The starting design was a 63-residue helical minibinder directed at a DUF2787 family protein from Aliivibrio.

Target sequence: MKIFAHSHPQVKLPVVATEFISDAITKIKETQSINTGEYVVFNYRDKNYSADNGGFHPVEIAVQMSKDENDECTALLAYVTSFCFDGSNHYPELIKCCDYDFENGYSTHTLLGGVFTQTDKVGTKEANENFEIFFKNFVEYVGIGALMLDGVSC

Starting binder sequence: MSKEEAIRKFDKIAKRFLEDLEAGKYPDPEAQMAMLIIIQRGDLTEEEKEELKERLDKLMELR

Co-folded model of the target and the binder:
């Protein structure tokens, strides 16, 4: 299945992302009927991740189902987002930390521990580099069982 | 961010990364992205950025 950046056809997605997402969609279609135009959201998490223990950050991947000019099934990658606890001891809550939002055209990094928030437009050299590194690591974390698919919403 | 501040922040994260590895702990998964963003935001020449990226790559090979 071909995977494209949502709303940004000039952006080339790395092969590590297109292969992983294509495989994930193929597996979910074995058990679910998914219509053109629907959003599919994959949630990956580390069951041991908590504000107290740390661990691997939850990741959400959202695609919109589509078709190409030959009426073949495709998907538009809307966003890839990781979440982390904000460092609050009283009321820790998950916030977005890495957010590659292709649908809206921005990638944002909010890094805790004294680093800062950085926002870039998708498709810049740095935004593409950051996304590829993030996704390579994400695939590795899934491969070693640190992150597991926890849910899919359609 | 000034060159000096970028190098200090990079070195602090890299040191903790190595300390965690030597202790048999899995390093902070955010560390690689944090170091990369520091390189991108630092007031660094392209040569200086490449040097820090090479250091970052070598750290990741130890993981």
């Amino acid at each position: 299945m071909k995977i494209f950046a949502h709303s940004h056809p000039q952006v080339k997605l790395p092969v590590v992302a297109t292969e992983f997402i294509s495989d994930a969609i193929t597996k979910i279609k074995e058990t679910q009927s998914i219509n053109t135009g629907e959003y599919v959201v994959f949630n990956y998490r580390d069951k041991n991740y908590s504000a107290d223990n740390g661990g691997f950050h939850p990741v959400e991947i959202a695609v919109q189902m589509s078709k190409d000019e030959n009426d073949e099934c495709t998907a538009l990658l809307a966003y890839v987002t990781s979440f982390c606890f904000d460092g609050s001891n009283h009321y820790p809550e998950l916030i977005k930390c890495c957010d590659y939002d292709f649908e809206n055209g921005y990638s944002t990094h909010t890094l805790l521990g004294g680093v800062f928030t950085q926002t870039d437009k998708v498709g810049t050299k740095e935004a593409n580099e950051n996304f590829e590194i993030f996704f390579k690591n994400f695939v590795e974390y899934v491969g070693i069982g640190a992150l597991m698919l926890d849910g899919v919403s359609c | 961010m000034s060159k000096e501040e970028a190098i200090r922040k990079f070195d602090k994260i890299a040191k903790r990364f190595l300390e965690d590895l030597e202790a048999g702990k899995y390093p902070d998964p955010e560390a690689q992205m944090a170091m990369l963003i520091i390189i991108q935001r630092g007031d660094l020449t392209e040569e200086e950025k490449e040097e820090l990226k090479e250091r970052l790559d070598k750290l990741m090979e130890l993981r």

The binder laid its second helix across a site built from target helix, strand and loop residues. In the middle, binder Q32, M33, L36 and Q40 met a helical face of the target bearing E126, N130, I133, F134 and N137, while binder E30, M33, I37 and R41 reached the strand residues H109, L111, F116 and Q118. At one end, binder Y26 and P29 rested against target F56. Binder K53 formed a salt bridge with target E129, and the terminal R63 hydrogen-bonded to target N137.

All structures and binding effects described here were computed, and however believable, none was measured. Each design added one mutation to the parent, meaning the best binder up to that point.

## Design 1: Q40H

Given Q40H, the variant was expected to fall short of the parent in binding the target. The glutamine, on helix 2, had lain against target E126 and hydrogen-bonded to N130. With histidine, the binder could not be placed reliably, so there were no new contacts to inspect. A rigid ring may be a poor substitute for a flexible amide here.

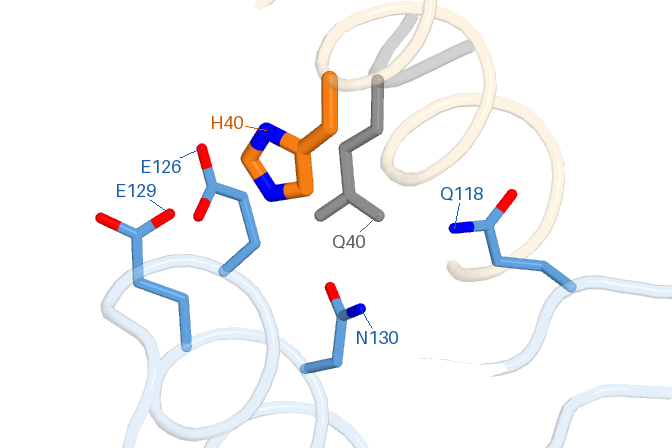
Binder Q40H near target Q118, E126, E129 and N130, with the old side chain in gray, the new one in orange and target residues in blue. In every panel, a dashed line is a polar contact in that particular model; some don't hold up in repeat predictions, and the text doesn't count them.

## Design 2: K49H

Versus the parent, the K49H variant was probably an equally good binder. The lysine, on helix 3, had only grazed target E126, and histidine made no lasting contact. Binder L36 also lost its packing against target N130, at no apparent cost. The parent was kept.

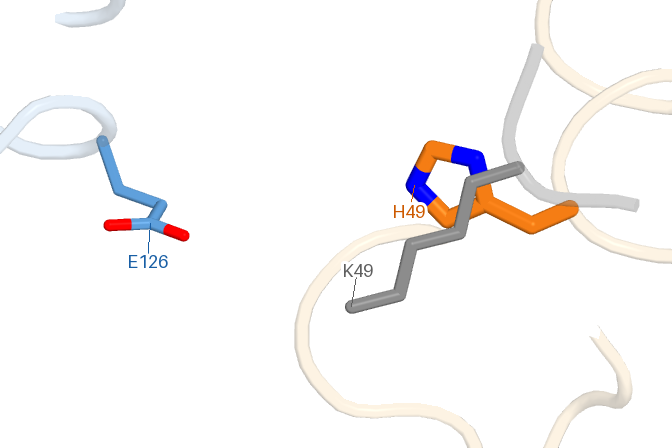
Binder K49H with target E126.

## Design 3: Q40T

The prediction for Q40T was that it bound the target worse. The modelled complex was too uncertain to show what replaced the glutamine's contacts with target E126 and N130. Threonine can hydrogen-bond, but it is shorter and its branched side chain suits helices less well, so polarity alone seemed insufficient.

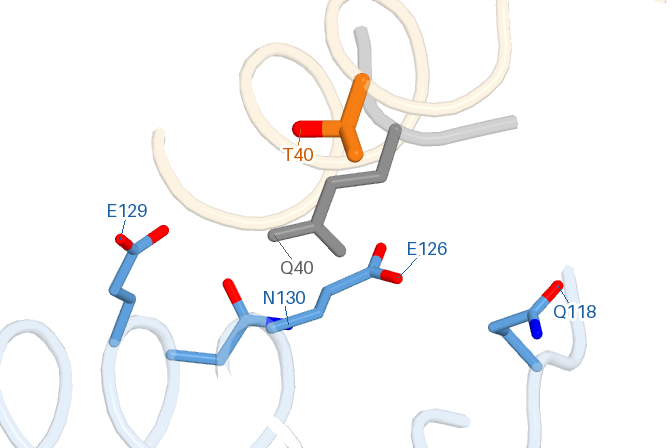
Binder Q40T with target Q118, E126, E129 and N130.

## Design 4: R41Q

When R41Q was introduced into the parent, predicted binding was essentially unchanged. The glutamine preserved arginine's packing against target Q118 and added hydrogen bonds to that residue and the backbone of T117. Binder M33, A34 and I38 also picked up packing on target L111, L112 and F116, respectively. The extra contacts brought no net benefit, and the mutation was not retained.

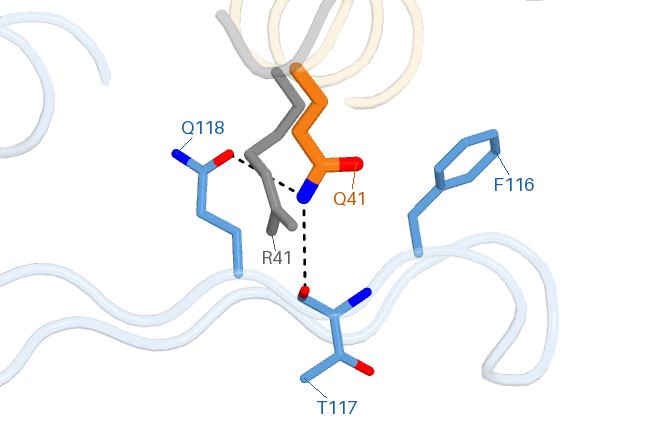
Binder R41Q with target F116, T117 and Q118.

## Design 5: I37Y

With I37Y in the binder, binding was predicted to weaken. The isoleucine had nestled among target H109, L111, F116 and Q118, and the tyrosine variant had no dependable binding position. The likely explanation is that a space suited to a compact hydrophobic group could not accommodate a long aromatic one.

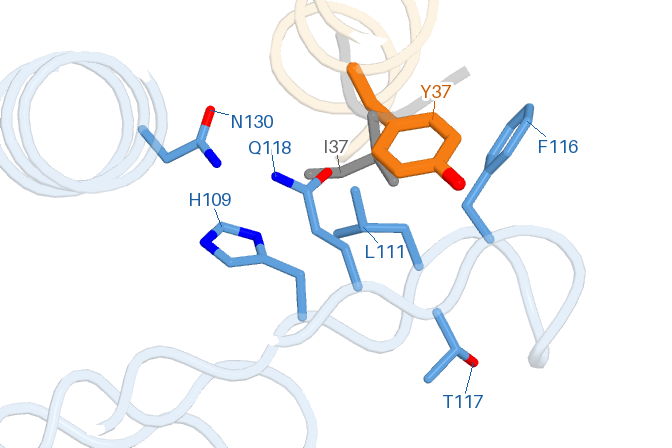
Binder I37Y with target H109, L111, F116, T117, Q118 and N130.

## Design 6: R41K

Given R41K, the variant was expected to surpass the parent. Like arginine, lysine packed against target Q118, but it also formed salt bridges with D120 and E126. Binder Q40 gained a hydrogen bond to target E129 and binder M33 reached target L111, while binder P29 and I37 lost contact with target F56 and L111, respectively. Lysine may have fitted this acidic edge better, although the wider rearrangement could also have contributed. This design became the parent.

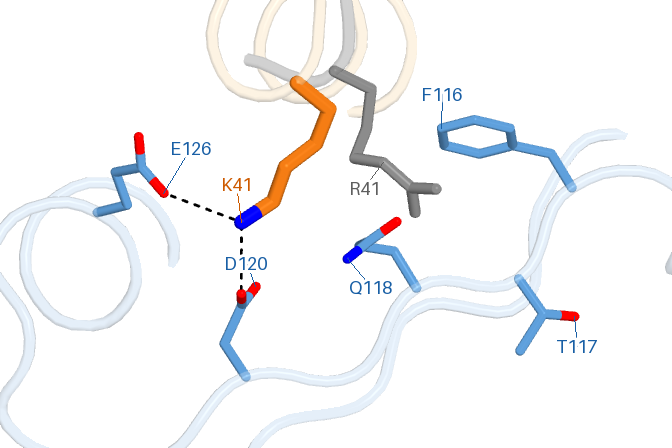
Binder R41K with target F116, T117, Q118, D120 and E126.

## Design 7: K12E

The K12E variant probably bound as well as its parent. Neither side chain at this helix 1 position touched the target consistently, which presumably explains why even a charge reversal mattered little. K12 stayed.

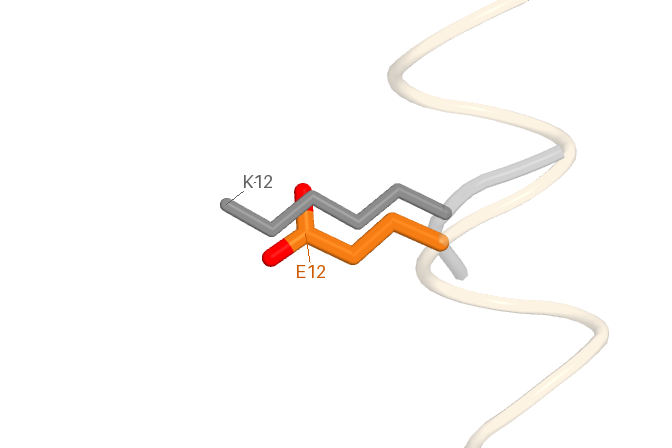
Binder K12E, with no target residue close enough to be drawn.

## Design 8: Q40H

For Q40H, now on the K41 parent, the computed result was much worse binding. Histidine packed against target E126 and hydrogen-bonded to E129 and N130, just as glutamine had. The contacts therefore did not explain the loss, a reminder that keeping the same partners need not mean fitting them equally well.

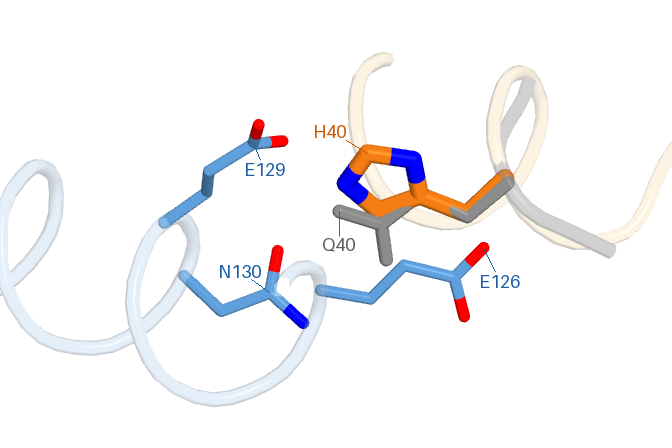
Binder Q40H in the K41 parent, with target E126, E129 and N130.

## Design 9: A34G

Introducing A34G weakened predicted binding. The alanine, on helix 2, had brushed target L111 and L112, whereas glycine brushed only L111. Binder E30 and M33 lost their packing on target L111, and E30 also lost its hydrogen bond to the target's L112 backbone. New contacts from binder M1, K9 and P29 did not compensate. Glycine tends to destabilize helices and may have loosened this stretch.

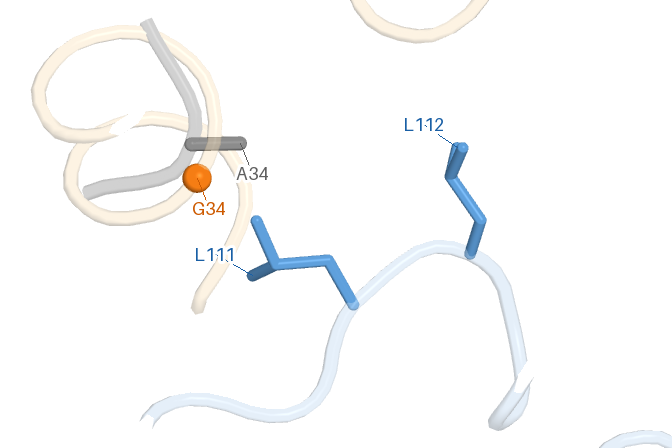
Binder A34G with target L111 and L112.

## Design 10: Q32R

With Q32R, binding was expected to weaken sharply. The glutamine, on helix 2, had leaned on target I133 while hydrogen-bonding to N137. No trustworthy arrangement of the complex emerged with arginine. Its extra length and charge may have been ill suited to these uncharged neighbors.

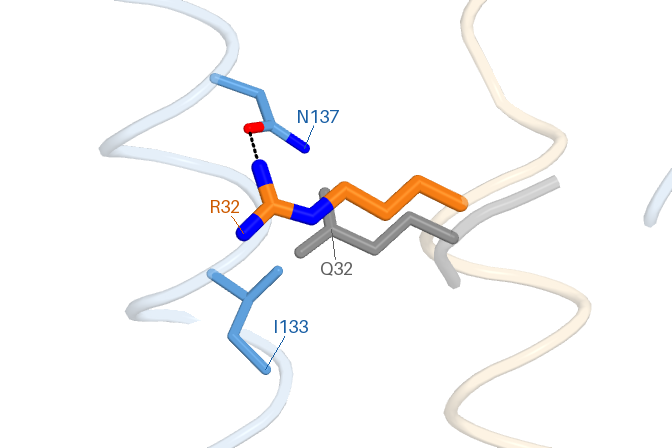
Binder Q32R with target I133 and N137.

## Design 11: K41T

Given K41T, the variant was expected to equal the parent. Threonine still packed against target Q118 but gave up the salt bridges to D120 and E126. Binder Q40 and K53 lost their bonds to target E129, binder I37 traded target F116 for L111, and binder M1 and P29 gained packing. Lysine's salt bridges were thus apparently dispensable, perhaps offset by the new packing, and charge alone could not account for the results at position 41. K41 was kept.

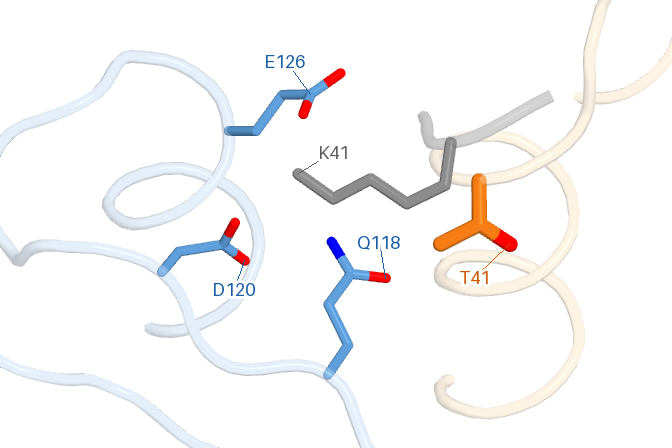
Binder K41T with target Q118, D120 and E126.

## Design 12: E30K

Compared with the parent, E30K was probably a far weaker binder. The glutamate, early in helix 2, had packed against target H57 and L111 and hydrogen-bonded to the L112 backbone. Lysine retained only the H57 contact. Binder M33 also left target L111 and binder Q40 lost its bond to target E129, though binder P29 regained target F56. A carboxylate can accept a hydrogen bond from a backbone NH and lysine cannot, which may explain much of the loss.

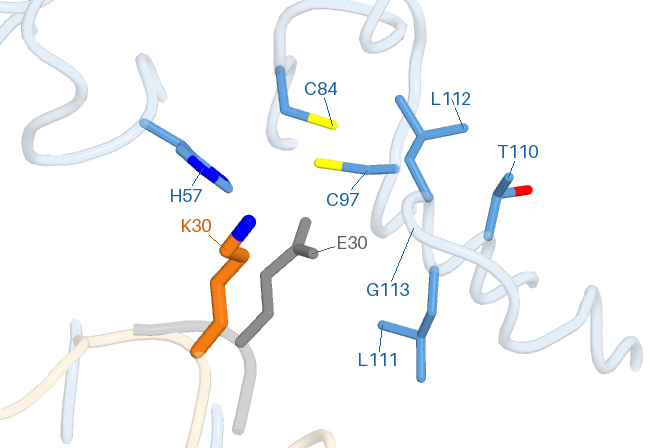
Binder E30K with target H57, C84, C97, T110, L111, L112 and G113.

## Design 13: Q40Y

The forecast for Q40Y was much poorer binding. Tyrosine kept glutamine's packing on target E126 and hydrogen bond to E129, but not the bond to N130. Farther away, binder E30, M33 and K53 lost contacts with target L112, L111 and E129, respectively, while binder A34 settled against L111. The ring may have shifted the helix. Together with histidine and threonine, this suggested that position 40 needed glutamine's particular reach and shape.

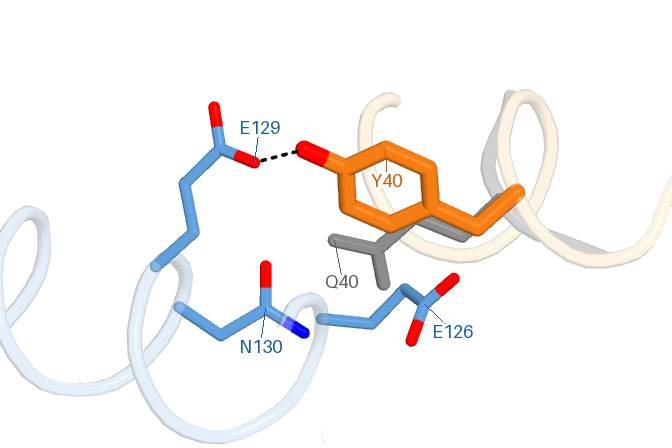
Binder Q40Y with target E126, E129 and N130.

## Design 14: L36M

When L36M was introduced, predicted binding improved. In this parent the leucine, midway along helix 2, had packed against target E129 and I133. Methionine touched only I133, and binder K53 came close to the like-charged target K125, so the contacts offered no clear reason for the gain. An unbranched, flexible side chain may simply have fitted more comfortably. The mutation was carried forward alongside R41K.

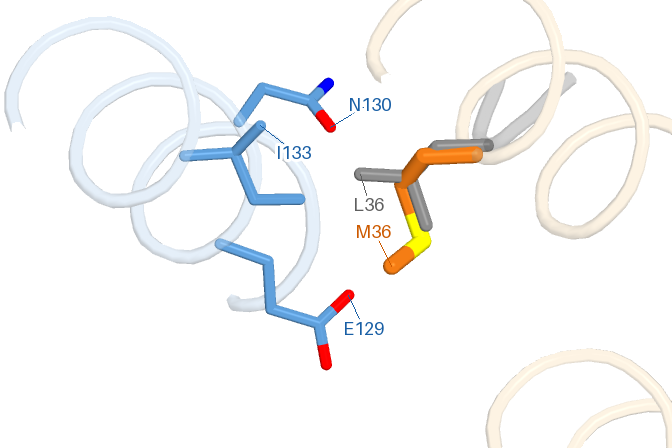
Binder L36M with target E129, N130 and I133.

## Design 15: M33L

With M33L in the binder, binding was predicted to strengthen. The methionine had sat centrally against target H109, N130, I133 and F134, and leucine kept all of these except F134. Again the contacts did not account for the improvement. Leucine has less flexibility to lose on binding, which may have helped at this position. This design became the new parent.

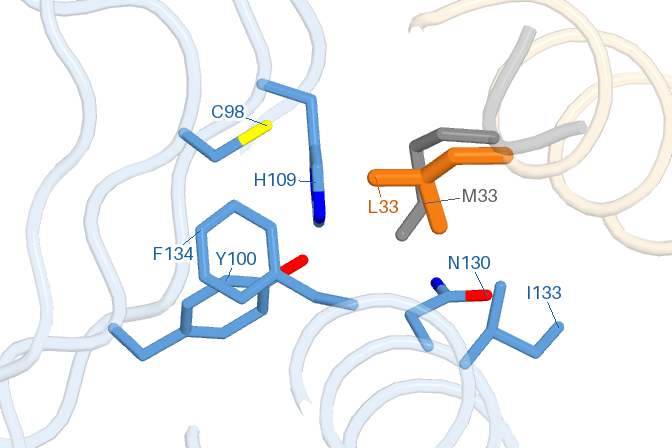
Binder M33L with target C98, Y100, H109, N130, I133 and F134.

## Design 16: R63Q

Given R63Q, the variant was expected to match the parent. The terminal arginine had hydrogen-bonded to target N137 and formed a salt bridge with E140, while glutamine held no stable contact. Interactions at a chain end that is probably mobile and exposed to water may be worth little. R63 was kept.

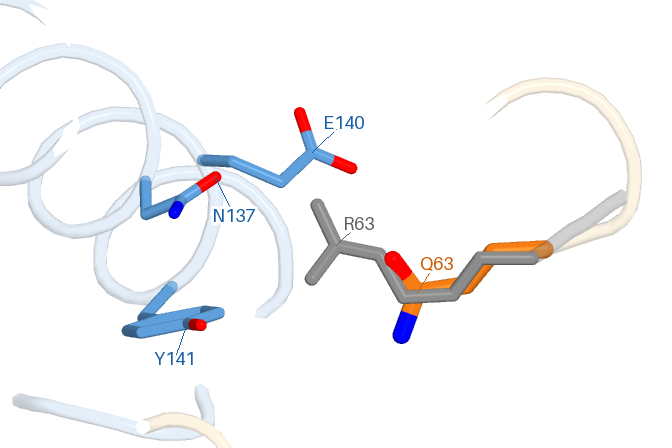
Binder R63Q with target N137, E140 and Y141.

## The final design

The best design overall was design 15, carrying M33L/L36M/R41K. It was predicted to bind far better than the starting design, and its interface was modelled with confidence.

Final binder sequence: MSKEEAIRKFDKIAKRFLEDLEAGKYPDPEAQLAMMIIIQKGDLTEEEKEELKERLDKLMELR

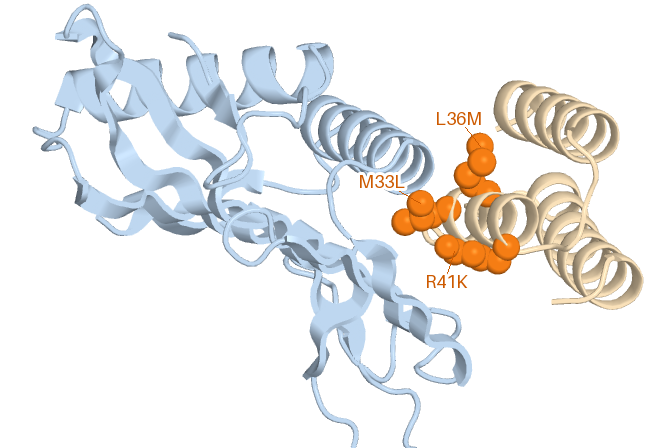
The whole final complex, with the target in pale blue, the binder in pale orange and side chains that differ from the start as orange spheres.

## What this target wants

The predictions favor an interface carried by helix 2, with aliphatic side chains at its center: leucine at binder position 33 against target H109, N130 and I133, methionine at 36 against I133, and isoleucine at 37 against H109, F116 and Q118. Binder Y26 and P29 extended this surface onto target F56 and Y141, though neither was varied.

Around that center, the predictions favor specific polar groups: binder E30 for the target's L112 backbone, Q32 for N137, and Q40 for E126, E129 and N130. Position 41 was more forgiving, with lysine near target D120 preferred to arginine but threonine doing about as well as lysine. The changes tried at binder positions 12, 49 and 63 made little difference.

The predictions argue against positive charge at binder positions 30 and 32, glycine at 34, a bulky aromatic at 37, and rings or a short branched side chain at 40. Overall, they favor conservative refinements of fit over simply adding contacts.